Side-chain replacements in a nanobody against a Shinella response regulator

The target, a Shinella response regulator or possibly one domain of it, has the sequence: MRKVLVVEDEVLIRLTLVDALHEAGFDVLDTGSAEHAIEIINAQTIHLLFTDIQLPGKLTGLDLAHRVFERFPDAGIIVASGRIQPMSTDLPPAAKFFSKPFGFDEIIACFKGMNRP

The starting nanobody has the sequence: QVQLVESGGGSVQPGESLRLSCQASGRISTVINMAWYRQAPGKQRELVARISWGGGTEYGDSAWGRFTISRDNTRNTVYLQMTSLNVEDTAVYYCNGAGYTSGENVERVEYWGRGTQVTVSS

A model of the two together, with the target as the first chain:
């Protein structure tokens, strides 16, 4: 069972996405900050990341995405934002970007397509 | 508020090697990409090599196969190892850094060094 880390500071969005991912068969961890997410990835392996770019604190979701890529080069990465679209060169290799608003089914389908044999 | 300082430029003969360094300081923990660009007299600035925080690399056409970019995140330094230099490599080489601001207004920011001259002459 693949483990997804969901990083989103808006609680309703985060919990709704976590719920949808659980129902789709993923094992899900969640947090509201990049700094806390870094503690999580230092303690355990994840296979998939969803992160919003805008997060509280000093690090963005883009900073987090690159740290996940450094530690887990095979992890699938989704980056989302409602405020900006990052340049493609600012994303880790093979990461996908979704502009808000997005459908949770789109996120789930994207993750199911990642890391396939 | 990131400052980039290049070093390692100089004059060499064709076929020789140089290693450029770029030291970043300031609020550097959020600099996602670091890169080397160059500009020869009368030409446009061009990408030489780029490296992300996580180690992903991209090379410009002129650098492929001869130059290597590397990054030491603990020292906040990016390097460009240049080998098999030729006269066409004569240029000012610029360090570049890019990242995103945090907080309420996320936006892309770019930083440039002052450049270091590389001269290849027989």
């Amino acid at each position: 069972m693949r483990k997804v880390l969901v990083v989103e500071d808006e609680v309703l969005i985060r919990l709704t996405l976590v719920d949808a991912l659980h129902e789709a068969g993923f094992d899900v961890l969640d947090t509201g900050s990049a700094e806390h997410a870094i503690e999580i990835i230092n303690a355990q392996t994840i296979h998939l990341l969803f992160t919003d770019i805008q997060l509280p604190g000093k690090l963005t979701g883009l900073d987090l995405a690159h740290r996940v890529f450094e530690r887990f080069p095979d992890a699938g990465i989704i980056v989302a934002s409602g405020r900006i679209q990052p340049m493609s060169t600012d994303l880790p290799p093979a990461a996908k970007f979704f502009s808000k608003p997005f459908g949770f089914d789109e996120i789930i389908a994207c993750f199911k397509g990642m890391n396939r044999p | 508020q990131v400052q980039l300082v290049e070093s390692g430029g100089g004059s060499v003969q064709p076929g020789e090697s140089l290693r450029l360094s770029c030291q970043a300081s300031g609020r550097i923990s959020t600099v996602i990409n670091m890169a080397w660009y160059r500009q020869a007299p009368g030409k446009q600035r061009e990408l030489v090599a780029r490296i992300s925080w996580g180690g992903g690399t991209e090379y410009g056409d002129s650098a492929w196969g001869r130059f290597t970019i590397s990054r030491d995140n603990t020292r906040n330094t990016v390097y460009l190892q240049m080998t098999s230099l030729n006269v066409e490599d004569t240029a000012v080489y610029y360090c570049n850094g890019a990242g995103y601001t945090s907080g309420e207004n996320v936006e892309r920011v770019e930083y440039w060094g002052r450049g270091t001259q590389v001269t290849v002459s027989s």

The site on the target combines a helical face, including Leu62, Asp63, His66, Arg67 and Glu70, with neighboring stretches from Ile53 to Thr60 and from Arg83 to Pro93. The binder's CDR1 and CDR2 lie near the helix, while CDR3 reaches the loops around the target's Gln54 and Ile84. Numbering is sequential along each chain, not by an antibody scheme. All structures and binding changes here are computed predictions, not observations. Each variant is made from, and compared with, the best design so far, called the incumbent.

The first variant, Thr30Val in CDR1 with Arg50Leu in CDR2, is predicted to bind worse. Leu50 settles against the target's Thr89, which arginine only grazed, but Val30 gives up threonine's faint contact with the target's Lys58 and Asp63. The binder's Tyr100 also loses a hydrogen bond to the backbone of the target's Met87, which may outweigh the added packing.

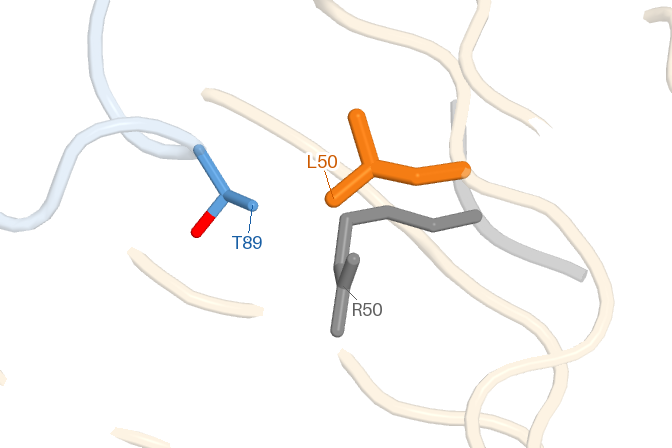
Arg50Leu beside the target's Thr89, with the old side chain gray, the new one orange and target residues blue. Only one of the repeated predictions is pictured each time, with dashes for its possible hydrogen bonds; the text goes by what most predictions agree on, which may be fewer bonds.

With Gly56Leu in CDR2 and Gly103Phe in CDR3, predicted affinity falls sharply. Leu56 reaches the target's Pro93, but position 103 loses its backbone hydrogen bond to the target's Gln54, and the new ring finds little to touch. Glycine permits backbone angles that other residues resist, so the loop may depend on it.

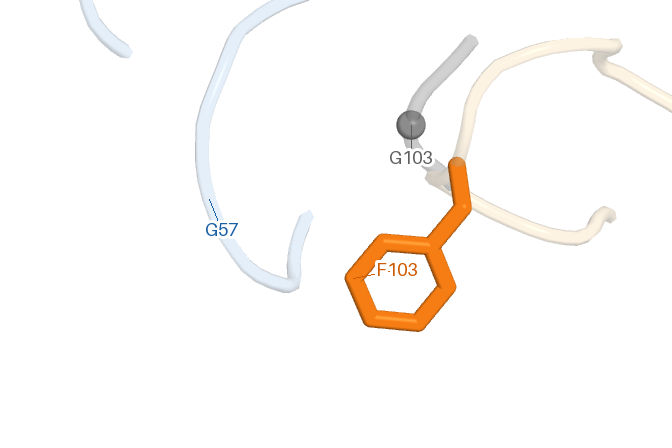
Gly103Phe near the target's Gly57.

Combining Asn33Ser, Gly54Ser and Gly103Glu ranks far worse, and the complex cannot be modelled reliably. In the incumbent, Asn33 hydrogen-bonds to the target's Asp90 and the backbone of Thr89. The shorter serine might fall short of them, although replacing either glycine could also be responsible.

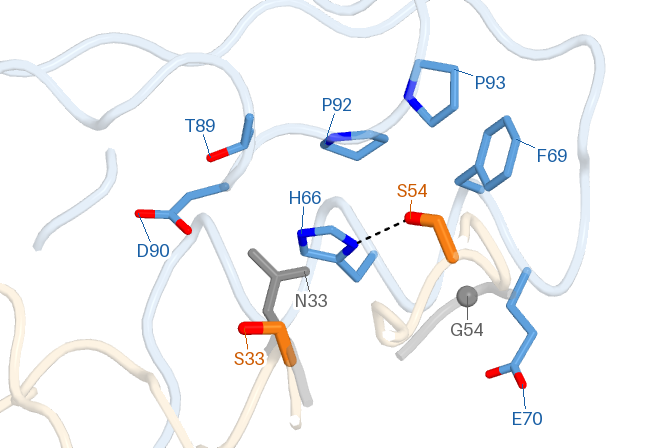
Gly54Ser and Asn33Ser with the target's His66, Phe69, Glu70, Thr89 and Asp90.

Ser29Gln, Ser52Asn and Val106Pro, one in each CDR, together come out ahead in the prediction. Asn52 rests against the target's His66, which serine only brushed. Pro106 keeps valine's contact with the target's Gln54 and trades Ile84 for Ile53, perhaps also stiffening CDR3. The gain comes despite lost backbone hydrogen bonds at binder positions 29 and 103, and cannot be assigned to one replacement. This variant becomes the incumbent.

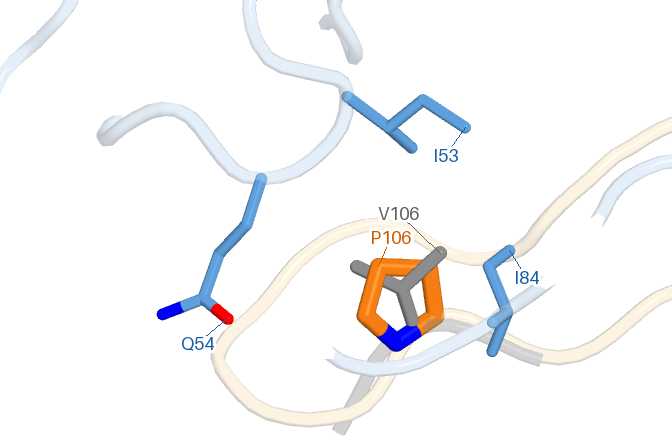
Val106Pro among the target's Ile53, Gln54 and Ile84.

Gly56Ala alone is predicted to bind better and is carried forward. Glycine lay just within reach of the target's Phe69 and Pro93, and the added methyl group touches both, plausibly filling a small nonpolar gap. The earlier leucine may have been too large, or may simply have been dragged down by Gly103Phe.

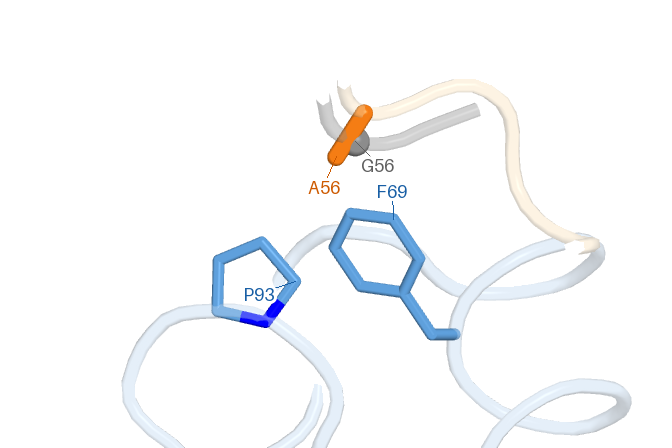
Gly56Ala beside the target's Phe69 and Pro93.

The CDR3 pair Glu104Gln and Arg108Met is computed to be strongly unfavorable, leaving no dependable binding geometry. The incumbent's Glu104 bonds to the target's Arg83 through its backbone, which glutamine could also do. Arg108 lies against the target's Met87 and forms a salt bridge with Asp90. Neutral methionine cannot make that bridge, making it the likelier cause.

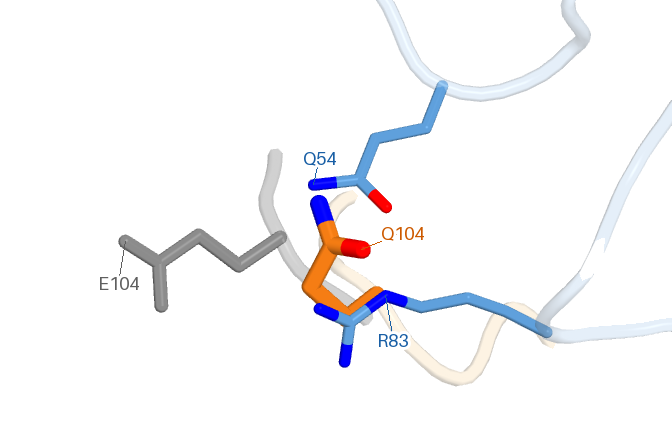
Glu104Gln near the target's Gln54 and Arg83, with the variant laid onto the incumbent's pose.

A variant bearing Asn52Ser, Tyr100Phe and Gly103Leu ranks far worse. In the incumbent, Tyr100 nestles among the target's Leu62, Ile84 and Pro86 and hydrogen-bonds to Asp90 and the Met87 backbone. The variant docks differently, with Phe100 against the target's Leu12, Thr16 and Phe104, Leu103 also on that phenylalanine, and Ser52 away from His66. Losing the tyrosine hydroxyl may help dislodge the binder, but the other replacements could contribute.

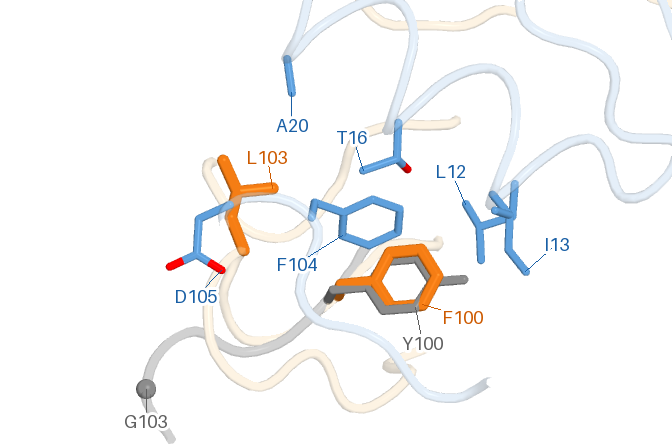
Tyr100Phe and Gly103Leu near the target's Leu12, Thr16 and Phe104, with the old binder laid onto the new pose.

Predicted affinity falls steeply with Thr30Phe and Arg108Leu, and the binder's placement becomes uncertain. Thr30 only skirts the target's Lys58 and Asp63, a charged patch that seems ill suited to a large nonpolar ring. Leu108, like methionine before it, cannot pair with the target's Asp90, which strengthens the case for a positive charge here.

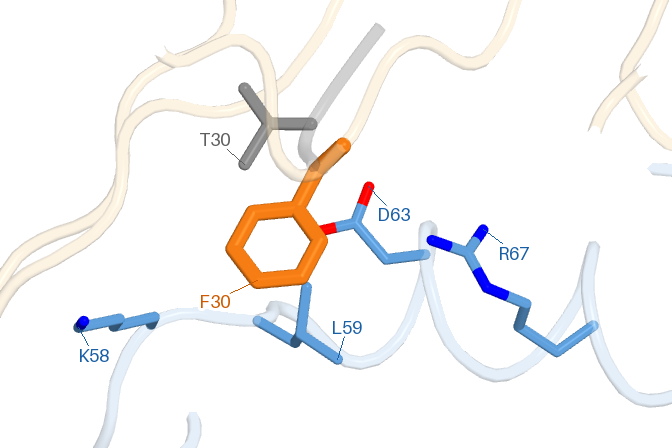
Thr30Phe near the target's Lys58, Leu59, Asp63 and Arg67, with the variant laid onto the incumbent's pose.

Ile32Leu with the reversion Pro106Val comes out behind in the prediction. Leu32 keeps the target's Asp63 and His66 but exchanges Asp90 for Leu62. Val106 moves from the target's Ile53 back to Gln54 and Ile84, and the binder's Gly103 regains its bond to Gln54. The contacts do not clearly explain the loss, though it is consistent with a preference for proline at 106.

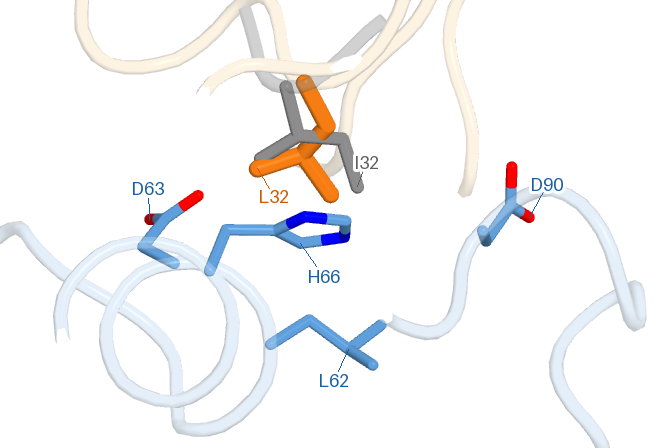
Ile32Leu among the target's Leu62, Asp63, His66 and Asp90.

Ser102Gln and Glu104Thr, both in CDR3, are computed to be unfavorable. Gln102 retains serine's contact with the target's Lys58 and adds Thr60. However, position 104 loses its backbone hydrogen bond to the target's Arg83, and the binder's Pro106 leaves Ile53, suggesting that the loop sits less well.

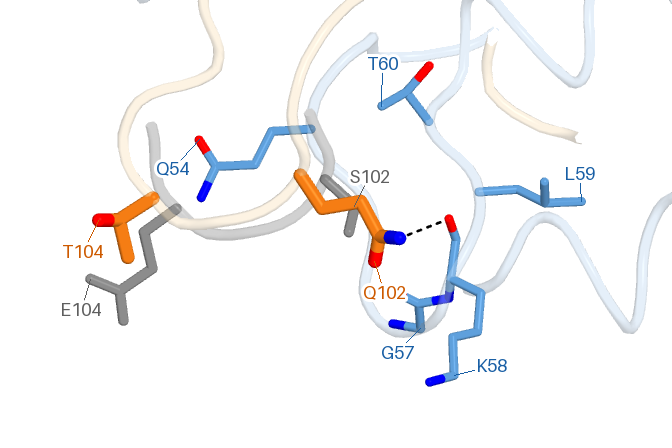
Ser102Gln and Glu104Thr near the target's Gln54, Lys58 and Thr60.

The variant with Asn52Asp and Ser102Asp is predicted to bind far worse and yields no trustworthy complex. The original residues touch the target's His66 and Lys58, which might look like good partners for acids. Yet carboxylates are costly to strip of water, and the site already carries Asp63, Glu70 and Asp90, so extra negative charge may be unwelcome.

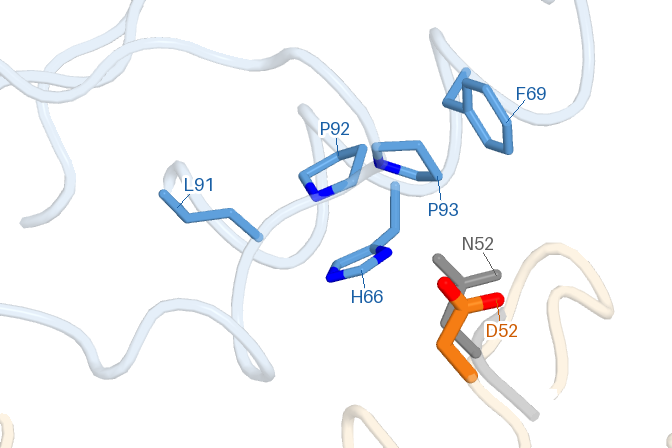
Asn52Asp near the target's His66, Phe69, Leu91 and Pro93.

In CDR1, Gln29Ser with Asn33Thr ranks worse. In the current incumbent, Gln29 touches the target's Leu59 and bonds through its backbone to Arg67; serine keeps only the latter. Thr33 forms neither of asparagine's hydrogen bonds to the target's Thr89 and Asp90. As with the earlier serine, a side chain shorter than asparagine appears inadequate at 33.

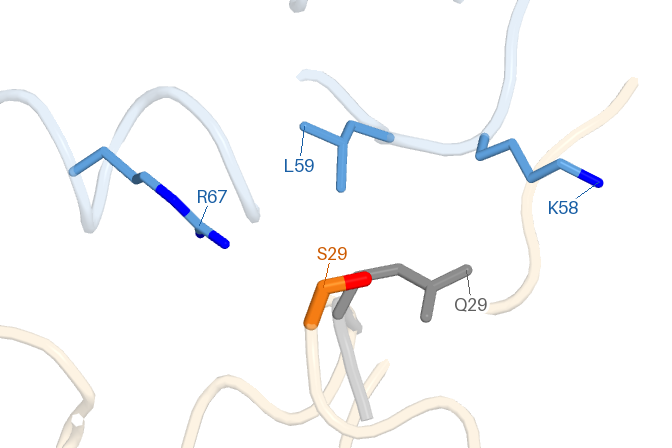
Gln29Ser near the target's Lys58, Leu59 and Arg67.

Tyr100Leu together with Asn105Asp comes out far behind in the prediction, without a reliable docked structure. Leucine lacks both the ring that covers the target's Leu62, Ile84 and Pro86 and the hydroxyl available for hydrogen bonding. Asn105 bonds to the target's Arg83, and aspartate could in principle do likewise, so the tyrosine's removal is the stronger suspect.

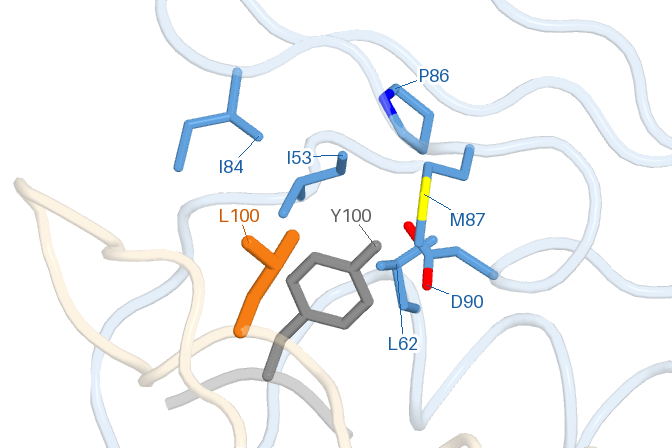
Tyr100Leu among the target's Leu62, Ile84, Pro86, Met87 and Asp90.

Predicted affinity rises with Val31Leu in CDR1 and Thr57Ala in CDR2, and both enter the incumbent. Neither position touches the target steadily, before or after. Indeed, the binder's Gln29 loses its contacts with the target's Leu59 and Arg67, and Ile32 loses Asp63. The contacts do not account for the gain; an effect on loop shape is possible.

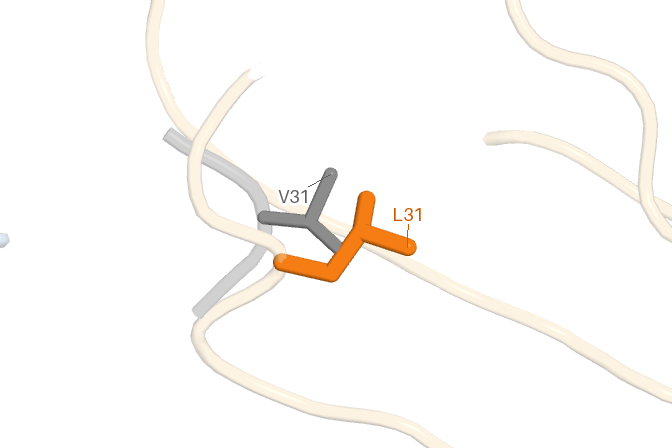
Val31Leu, with no target residue close enough to be drawn.

Ile32Ala with Ser102Arg is computed to be very unfavorable, and no convincing arrangement of the two proteins emerges. Alanine removes most of a side chain that rests against the target's His66 and Asp90. Arginine brings bulk and positive charge next to the target's Lys58. Either could disrupt the interface.

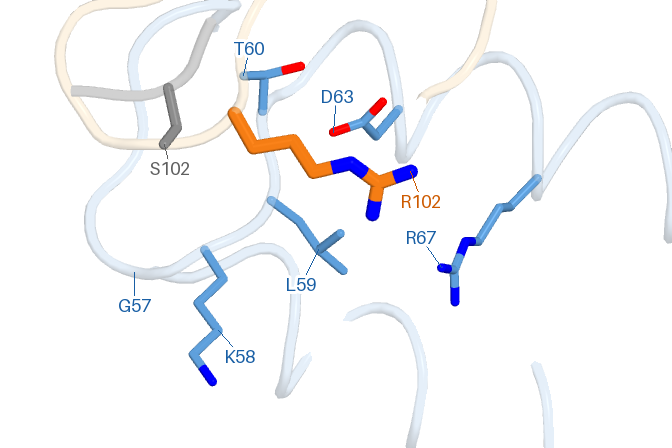
Ser102Arg near the target's Lys58, Leu59, Asp63 and Arg67.

The pair Asn52Gln and Ser102Thr is predicted to bind better and gives a new incumbent. Longer by a methylene group, Gln52 stays against the target's His66 while reaching the backbone of Thr89 and Leu91 with new hydrogen bonds. Thr102 keeps the target's Lys58 and adds Leu59, probably through its extra methyl group. Both extend their contacts without adding charge, and either may supply the gain.

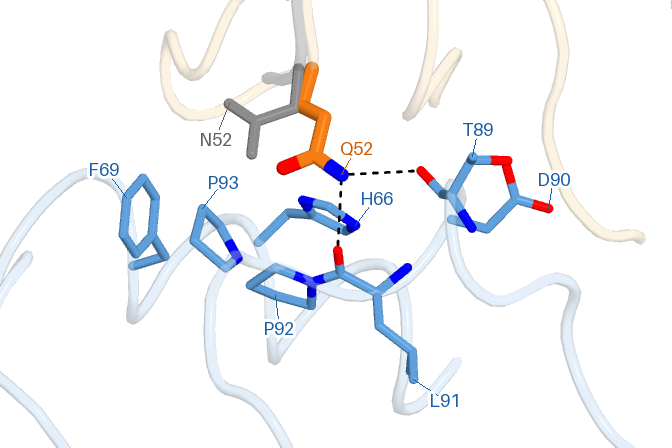
Asn52Gln with the target's His66, Thr89 and Leu91.

Ile32Tyr, Tyr100Asn and Glu104Thr together rank worse. Tyr32 adds the target's Leu62 to isoleucine's contacts, and Thr104 gains a backbone hydrogen bond to the target's Gln54. Asn100, however, loses the tyrosine's packing and hydrogen bonds, merely brushing the target's Thr60 and Leu62, while the binder's Pro106 leaves Ile53. The larger residue at 32 may partly compensate, since this loss is milder than with the other replacements of Tyr100.

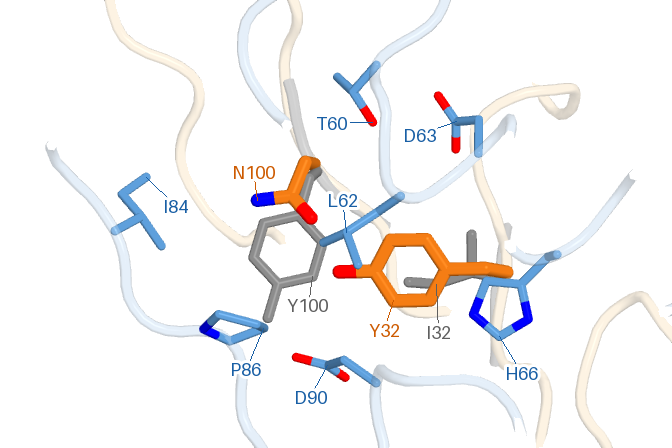
Tyr100Asn and Ile32Tyr among the target's Leu62, His66, Ile84, Pro86 and Asp90.

With Thr30Lys, Gly54Trp and Glu104Ser, predicted affinity falls a long way and the binding mode is unresolved. Thr30 now rests against the target's Asp63, while Glu104 has only faint contacts. Gly54 lies near the target's His66, Phe69 and Glu70, where tryptophan may not fit; the variant with serine here also fared badly, though neither was tested alone.

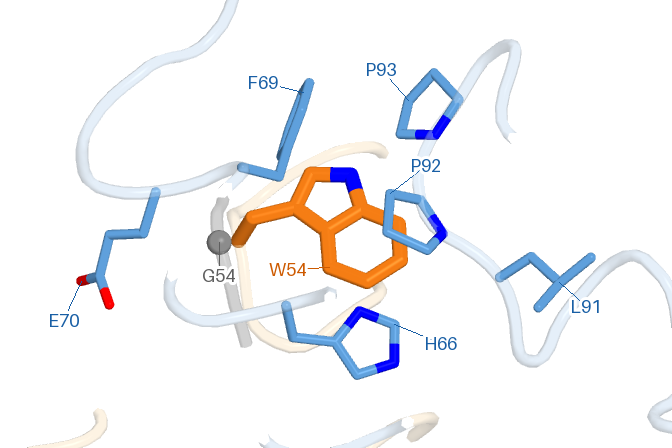
Gly54Trp near the target's His66, Phe69 and Glu70.

The best design overall carries Ser29Gln, Val31Leu, Ser52Gln, Gly56Ala, Thr57Ala, Ser102Thr and Val106Pro. It is predicted to bind far better than the starting nanobody, with a confidently modelled interface. Its sequence is: QVQLVESGGGSVQPGESLRLSCQASGRIQTLINMAWYRQAPGKQRELVARIQWGGAAEYGDSAWGRFTISRDNTRNTVYLQMTSLNVEDTAVYYCNGAGYTTGENPERVEYWGRGTQVTVSS

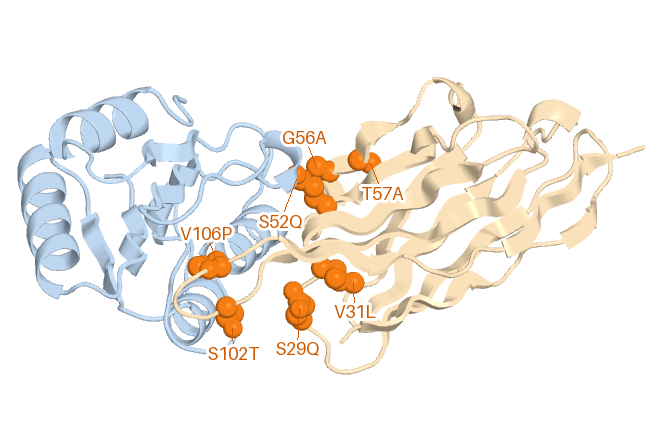
The final complex, with the target pale blue, the binder pale orange and side chains that differ from the start as orange spheres.

The predictions favor a binder that surrounds the target's Asp90 with hydrogen bonds from Asn33 and Tyr100 and a salt bridge from Arg108, while the tyrosine ring covers the target's Leu62, Ile84 and Pro86. Around the target's His66 they favor branched, nonpolar Ile32 and the long neutral amide of Gln52, which also reaches exposed target backbone. The binder's Trp53 lies along the same helix and bonds to Glu70, but was never varied. At the edges, compact residues are preferred: Ala56 by the target's Pro93, Thr102 by Lys58 and Leu59, and Pro106 by Ile53 and Gln54, with Asn105 bonding to Arg83.

Only Gly56Ala was tested alone, so the cautions rest on combinations. The predictions argue against replacing the binder's Tyr100, shortening Asn33, neutralizing Arg108, putting side chains on Gly54 or Gly103, exchanging Thr30 or Glu104 for the residues tried, and introducing charge at 52 or 102. They favor keeping the polar network around the target's Asp90 and making small, uncharged extensions into the space nearby.